Client: The target is an ACT domain-containing protein: MIIKQLSVFLQNELGRLEEVTDILYKHSINISALCIAETAEYGVLRMIVSDIEKAAEVLKDEDFSVKITNVICMETPDVPGELHKALKVLSAQGINLSYMYGYSNGGTARLILKVSDPEKAMELLK

The starting nanobody is: DVQLQESGGGLVQAGGSLRLSCAASGSITDFPMVGWWRQAPGKEREFVARIFGGRDTKLADSVKGRFTISIDSAENTLALQMNRLKPEDTAVYYCFALDDDEYWGQGTQVTVSS

Structure prediction before any mutation:
Amino acid sequence: MIIKQLSVFLQNELGRLEEVTDILYKHSINISALCIAETAEYGVLRMIVSDIEKAAEVLKDEDFSVKITNVICMETPDVPGELHKALKVLSAQGINLSYMYGYSNGGTARLILKVSDPEKAMELLK
Amino acid sequence: DVQLQESGGGLVQAGGSLRLSCAASGSITDFPMVGWWRQAPGKEREFVARIFGGRDTKLADSVKGRFTISIDSAENTLALQMNRLKPEDTAVYYCFALDDDEYWGQGTQVTVSS
Repeated sequence: MIIKQLSVFLQNELGRLEEVTDILYKHSINISALCIAETAEYGVLRMIVSDIEKAAEVLKDEDFSVKITNVICMETPDVPGELHKALKVLSAQGINLSYMYGYSNGGTARLILKVSDPEKAMELLK
Repeated sequence: DVQLQESGGGLVQAGGSLRLSCAASGSITDFPMVGWWRQAPGKEREFVARIFGGRDTKLADSVKGRFTISIDSAENTLALQMNRLKPEDTAVYYCFALDDDEYWGQGTQVTVSS
């Protein structure tokens, strides 16, 4: 399914990640998934949250740069080869995968994928 | 999707100057970060300069004091002013924009002759 992800853009400064999580906590916003990508030049905190419009608003009020992005949330059996099959389908049809994150607990993997064409990707993965 | 187009590259003698420009299909000031990377033949792409949040600049140590990065809001372009160019600055220069995804231009060749 297509869901909304919140991205928070961070300079490489101490305490900025803690500050983001503190703000979300104070506004009763749950984080159900996250991924941090860092370089020497910047960091991107990507999150799936319980109330994305409120999260974006409160973070903007605290002078954070944020973006809301459409991503694919997919569930796949947690068995060898299933993720590979899905990714192969997308690449064969020219859909670019920018990044992916998620978790597997031995039964089902839940994955977040940022792709070039989410609607086409959803048709292909059904 | 975001499209980026560099211009201003070329051949210049050592000690000379060039100004690179990057046009974006969207508003350049809407990106959380924009910048310049470069790639010399046989080397990995390396950081040159970036602007975070429209105002916080960082330059690579190898270009500090010689290069300046700026945004021209009126022309909707990202610029890189390159002064006191050295042969070591010879590379393809790429415009970069961050908008949750990473977007790269096609690159512009800068060649500094000794």

Consultant: Every structure and outcome here is a computed prediction, with no experimental measurement behind it.

Client: Numbering sequentially along each chain, what does binder Asp100 to Tyr do?

Consultant: It is predicted to be deleterious. In CDR3, Asp100 forms a salt bridge with target Arg46 and hydrogen bonds with target Gln5, Ser7 and Tyr99. Tyrosine gives these up and only rests against target Lys67 and Thr69, suggesting that this polar site suits a small, charged group.

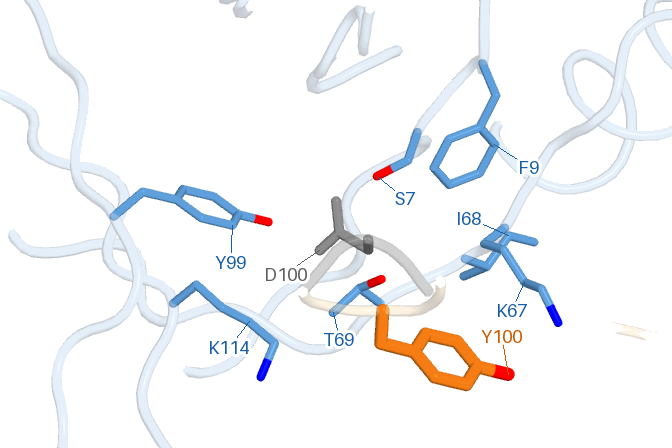
Binder Asp100 to Tyr, with the old side chain in gray, the new one in orange, and target residues including Ser7, Lys67, Thr69 and Tyr99 in blue. These views use one predicted model apiece and draw its polar contacts as dashes; the discussion ignores those that don't recur across predictions.

Client: And next door, Asp101 to Tyr?

Consultant: That is predicted to be neutral, so the parent stays. The aspartate hydrogen-bonds to target Ser98 and pairs with target Lys114, whereas the ring lies against target Ser98 and Tyr99. Packing seems to compensate for the lost polar contacts.

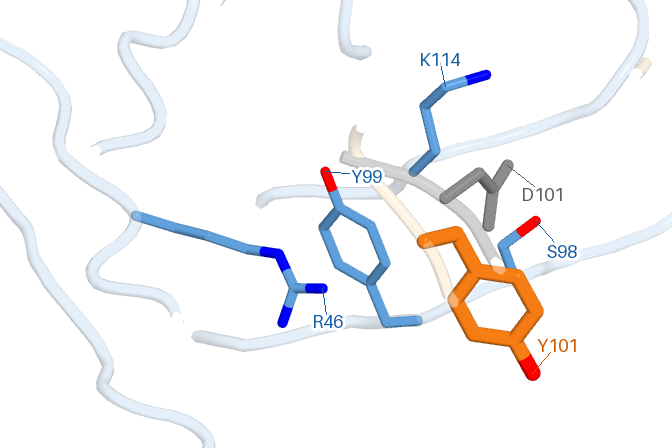
Binder Asp101 to Tyr beside target Ser98, Tyr99 and Lys114.

Client: What about Asp56 to His with Glu102 to Tyr?

Consultant: The pair is a large predicted loss. In the parent, Asp56 in CDR2 hydrogen-bonds to target Gln11, and Glu102 in CDR3 to target Tyr42. The variant cannot be placed reliably on the target, and neither mutation can be blamed alone.

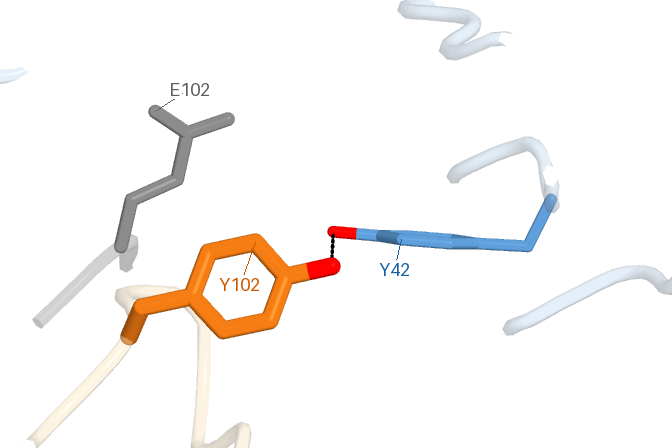
Binder Glu102 to Tyr beside target Tyr42.

Client: Arg50 to Ser together with Asp56 to Gly?

Consultant: This variant scores level with the parent and is not kept. Arg50 in CDR2 only grazes target Gln11 and Glu41, and serine makes no lasting contact. Glycine loses the hydrogen bond to target Gln11, which therefore looks dispensable.

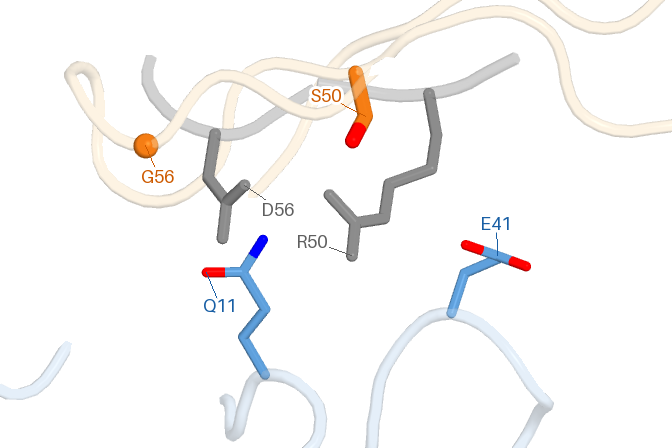
Binder Arg50 to Ser and Asp56 to Gly near target Gln11 and Glu41.

Client: How does Leu98 to Asp fare?

Consultant: The calculation is indifferent, and leucine stays. This CDR3 residue sits against a hydrophobic patch of target Phe9, Tyr42 and Val44. Aspartate keeps only Tyr42 but adds a hydrogen bond to it, which may offset the lost packing. Nearby contacts also rearrange, with binder Phe96 leaving target Tyr42.

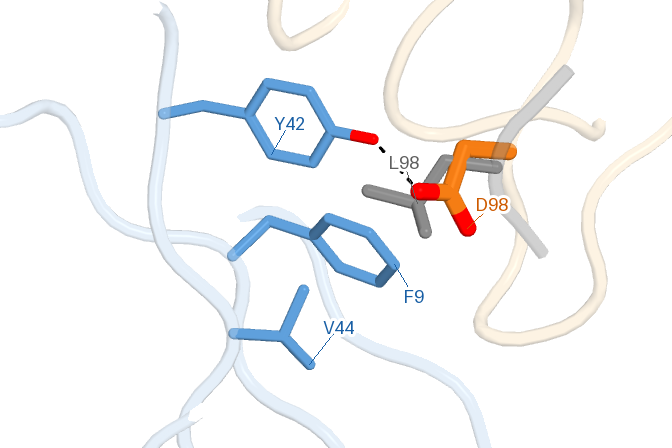
Binder Leu98 to Asp with target Phe9, Tyr42 and Val44.

Client: And Phe52 to Tyr?

Consultant: There is no predicted gain or loss, so it is not adopted. Phe52 in CDR2 lies against target Phe9, Leu10 and Gln11. Tyrosine adds hydrogen bonds to the backbone of target Phe9 and Ser65, but binder Leu98 loses target Val44 and binder Asp100 loses target Gln5. These changes may cancel.

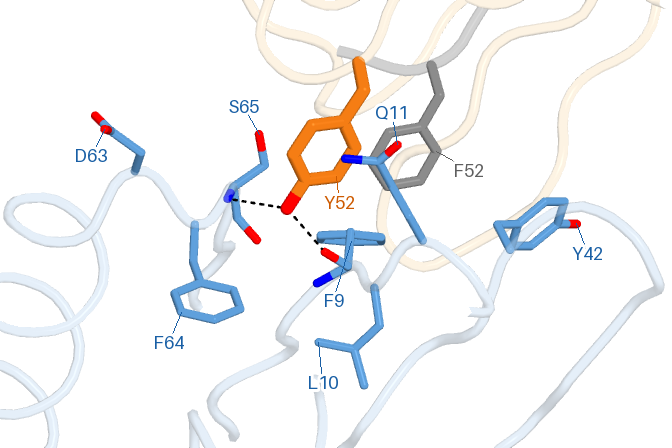
Binder Phe52 to Tyr among target Phe9, Leu10, Gln11 and Ser65.

Client: What of Phe52 to Gln with Asp101 to Gln?

Consultant: That makes a poorer predicted binder. Gln52 hydrogen-bonds to the backbone of target Phe9 and touches target Ser65, but the ring's packing is gone. Gln101 keeps the bond to target Ser98 but, being uncharged, loses the salt bridge to target Lys114. Either mutation could be responsible.

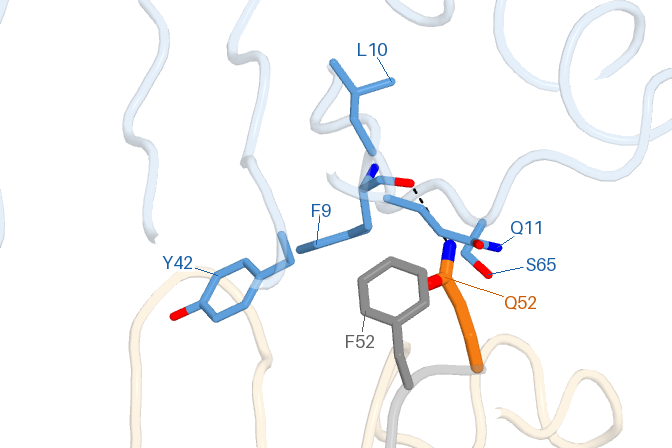
Binder Phe52 to Gln near target Phe9, Gln11 and Ser65.

Client: Pro32 to Met with Gly53 to Ser?

Consultant: This pair is predicted to be beneficial and becomes the parent. Pro32 in CDR1 touches target Phe9 and Lys67. The longer, flexible methionine also reaches Ser7 and Val8 on a target strand, and its backbone hydrogen-bonds to target Ser65. Ser53 in CDR2 brushes that same serine, where glycine has no stable contact. The contacts change most at position 32, but the credit belongs to the pair.

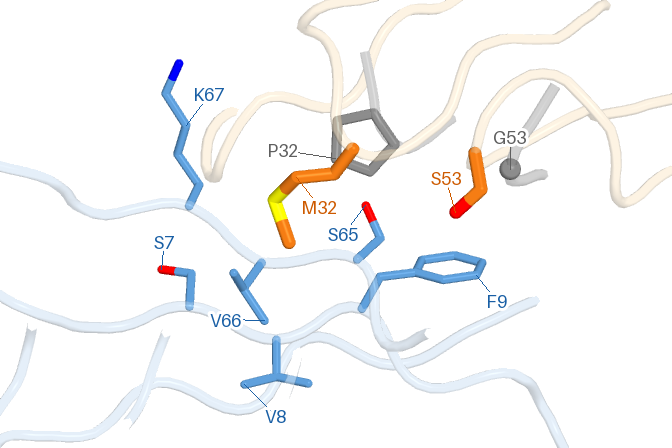
Binder Pro32 to Met and Gly53 to Ser with target Ser7, Val8, Phe9, Ser65 and Lys67.

Client: How about Asp100 to Leu with Glu102 to Ile?

Consultant: They are strongly disfavored by the calculation, which finds no dependable binding arrangement. Hydrocarbon side chains cannot reproduce the salt bridge from Asp100 to target Arg46, its hydrogen bonds to target Ser7 and Tyr99, or the bond from Glu102 to target Tyr42. Losing these together is the likely cause.

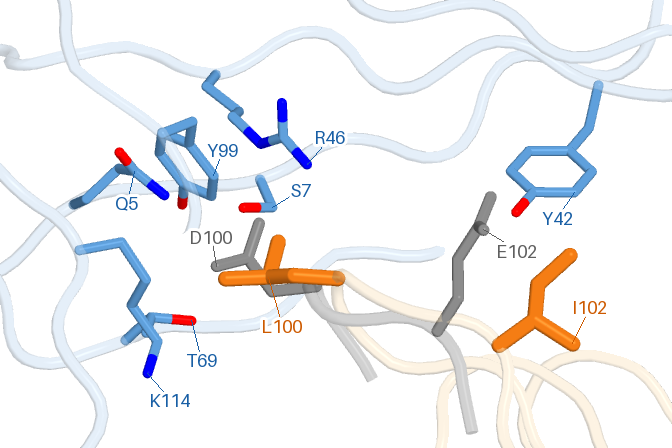
Binder Asp100 to Leu and Glu102 to Ile with target Ser7, Tyr42, Arg46 and Tyr99.

Client: And Arg55 to Lys?

Consultant: It scores below the parent. Arg55 in CDR2 forms a salt bridge with target Asp63, while lysine holds no persistent contact. The charge is the same, so arginine's reach and broad hydrogen-bonding tip probably matter.

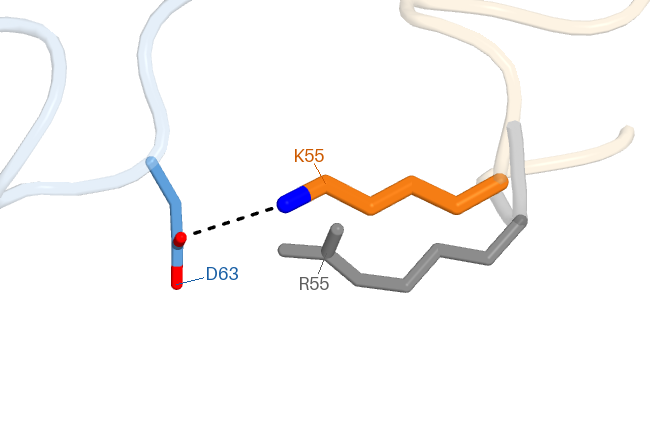
Binder Arg55 to Lys near target Asp63.

Client: What does Asp56 to Ser do?

Consultant: It is predicted to be neutral and is left out. In this parent, Asp56 only skims target Gln11, and serine does likewise, as expected for a position at the interface's edge.

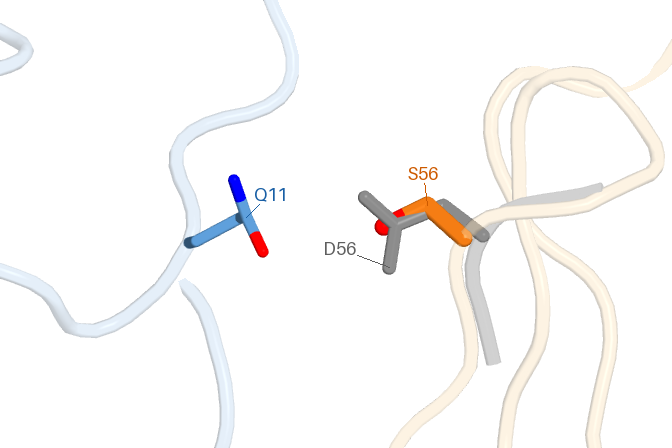
Binder Asp56 to Ser near target Gln11.

Client: Phe31 to Leu combined with Met32 to Pro?

Consultant: The variant scores about the same as the parent, which stays. Phe31 in CDR1 has only a glancing contact with target Ser65, and leucine has none that lasts. Proline keeps target Phe9 and Lys67 but gives up Ser7, Val8 and the bond to Ser65. The contacts do not explain why this costs so little, which cautions against crediting methionine alone for the earlier gain.

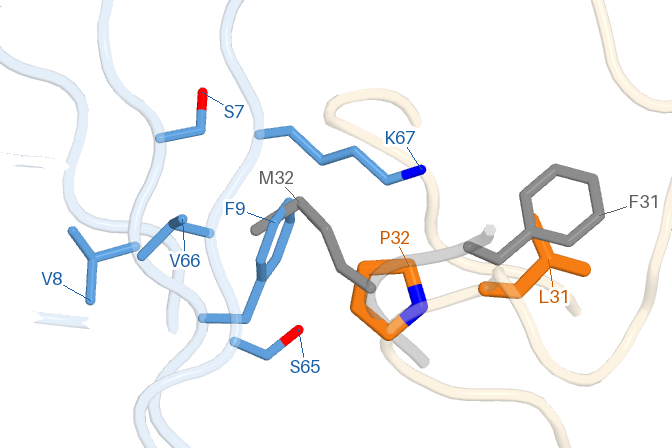
Binder Phe31 to Leu and Met32 to Pro with target Ser7, Val8, Phe9, Ser65 and Lys67.

Client: What about Asp56 to Leu with Asp100 to Met?

Consultant: That is a far poorer predicted binder, with no credible docked structure. Asp56 scarcely meets target Gln11, whereas Asp100 engages target Ser7, Arg46 and Tyr99. Losing that polar network is the likelier cause, though Leu56 may contribute.

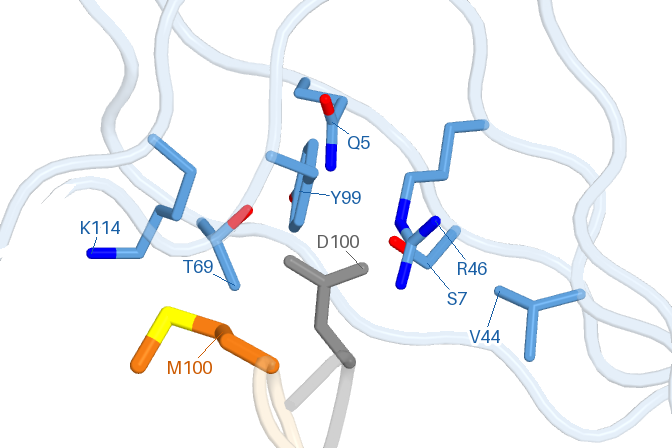
Binder Asp100 to Met among target Ser7, Arg46 and Tyr99.

Client: And Asp100 to Tyr on the current parent?

Consultant: It is a predicted loss here too. Tyrosine keeps the backbone hydrogen bond to target Arg46 but not the salt bridge, and lies along target Ser65, Val66 and Lys67. The binder shifts, and its Met32 loses target Ser7, Val8 and Ser65. Binder Asp101 and Glu102 now pair with target Arg46, apparently without making up the difference.

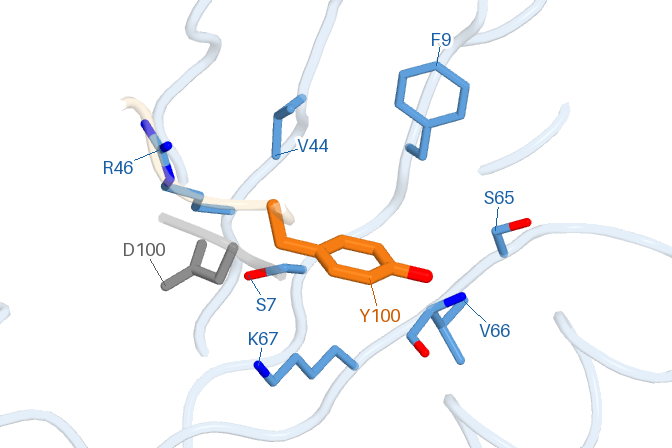
Binder Asp100 to Tyr with target Ser7, Arg46, Ser65, Val66 and Lys67.

Client: How does Leu98 to Tyr fare?

Consultant: It scores far below the parent. Leucine fits against target Phe9, Tyr42 and Val44, while the tyrosine variant yields no trustworthy complex. Since the smaller aspartate is tolerated in the starting design, bulk is a plausible problem.

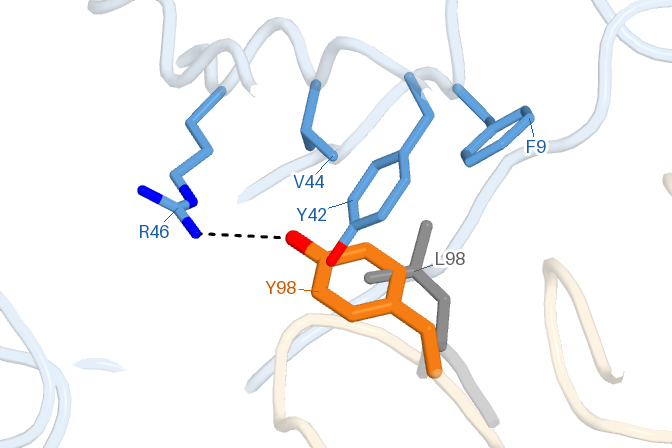
Binder Leu98 to Tyr with target Phe9, Tyr42, Val44 and Arg46.

Client: Ser53 to Arg?

Consultant: The calculation disfavors it. Arginine presses against target Ser65, which serine only brushes, but binder Met32 loses its backbone bond to that residue and its packing with target Ser7 and Val8. The long side chain may crowd CDR1 away.

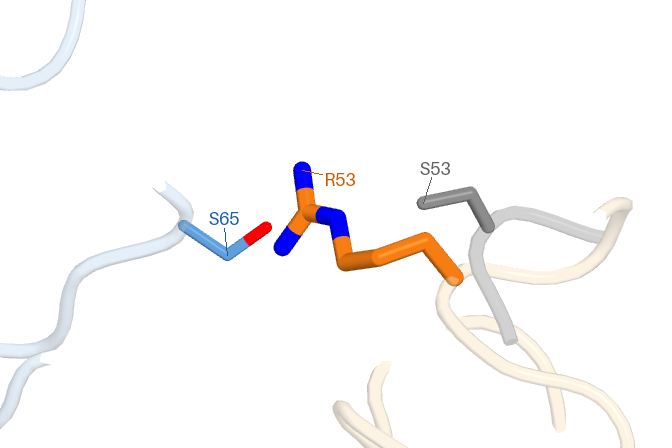
Binder Ser53 to Arg near target Ser65, with the old binder laid onto the new pose.

Client: What about Thr29 to Asp with Asp101 to Leu?

Consultant: Together they are a predicted gain, and both carry forward. Position 29 in CDR1 has no sustained target contact before or after. Leu101 trades the aspartate's polar bonds for packing against target Ser98, Tyr99 and Lys114, and binder Arg50 gains a hydrogen bond to the backbone of target Glu41. The tyrosine ring and lysine's hydrocarbon stem plausibly suit leucine, although an indirect effect of Asp29 cannot be excluded.

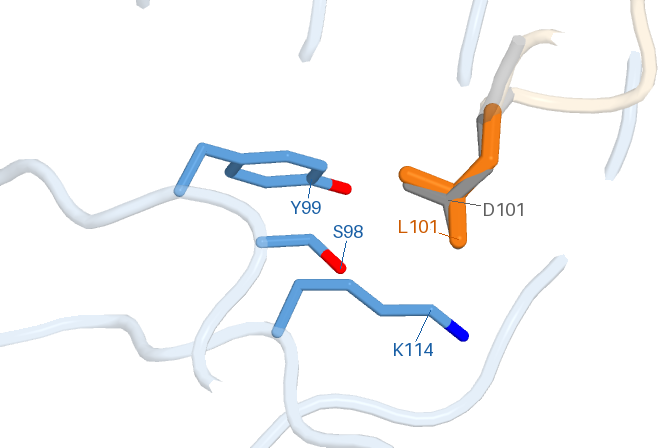
Binder Asp101 to Leu beside target Ser98, Tyr99 and Lys114.

Client: And Phe52 to Leu?

Consultant: It is favored by the calculation and is kept. Leucine retains the packing with target Phe9 but lets go of target Gln11, while binder Ser53 gains a hydrogen bond to target Ser65. A smaller side chain may let CDR2 settle differently. However, binder Arg50 and Leu98 lose target Phe9, and Arg50 its bond to target Glu41, so the contacts explain the gain only partly.

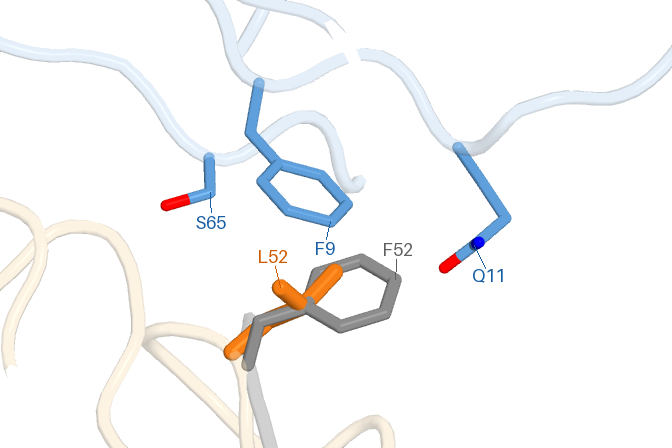
Binder Phe52 to Leu with target Phe9, Gln11 and Ser65.

Client: Which design is best overall?

Consultant: The one carrying Thr29 to Asp, Pro32 to Met, Phe52 to Leu, Gly53 to Ser and Asp101 to Leu. It is a far better predicted binder than the start, with a confidently modelled interface: DVQLQESGGGLVQAGGSLRLSCAASGSIDDFMMVGWWRQAPGKEREFVARILSGRDTKLADSVKGRFTISIDSAENTLALQMNRLKPEDTAVYYCFALDDLEYWGQGTQVTVSS

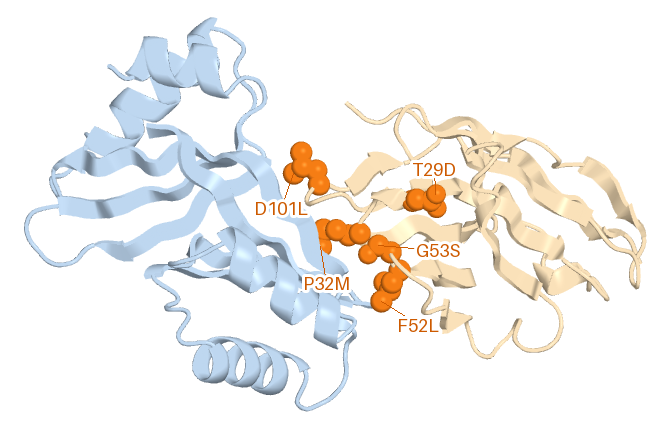
The whole final complex, with the target in pale blue, the binder in pale orange and the side chains that differ from the start as orange spheres.

Client: What does this target want from a binder?

Consultant: Above all, the predictions favor aspartate at binder position 100, facing target Arg46, Ser7 and Tyr99. They also prefer arginine at 55, opposite target Asp63. Binder Asp99 pairs with target Lys67 and binder Glu102 bonds to target Tyr42, though no variant isolates either.

The target's Phe9, Tyr42 and Val44 patch is covered by binder Met32, Met33, Trp37, Leu52, Phe96 and Leu98, with leucine preferred over an aromatic ring at 52. Met32 with Ser53, and Leu101 with Asp29, are favored as pairs, while position 56 tolerates small residues.

The predictions argue against hydrophobic or aromatic replacements at binder position 100, tyrosine at 98 and arginine at 53. Overall, they favor moderately sized packing side chains around an intact acidic anchor.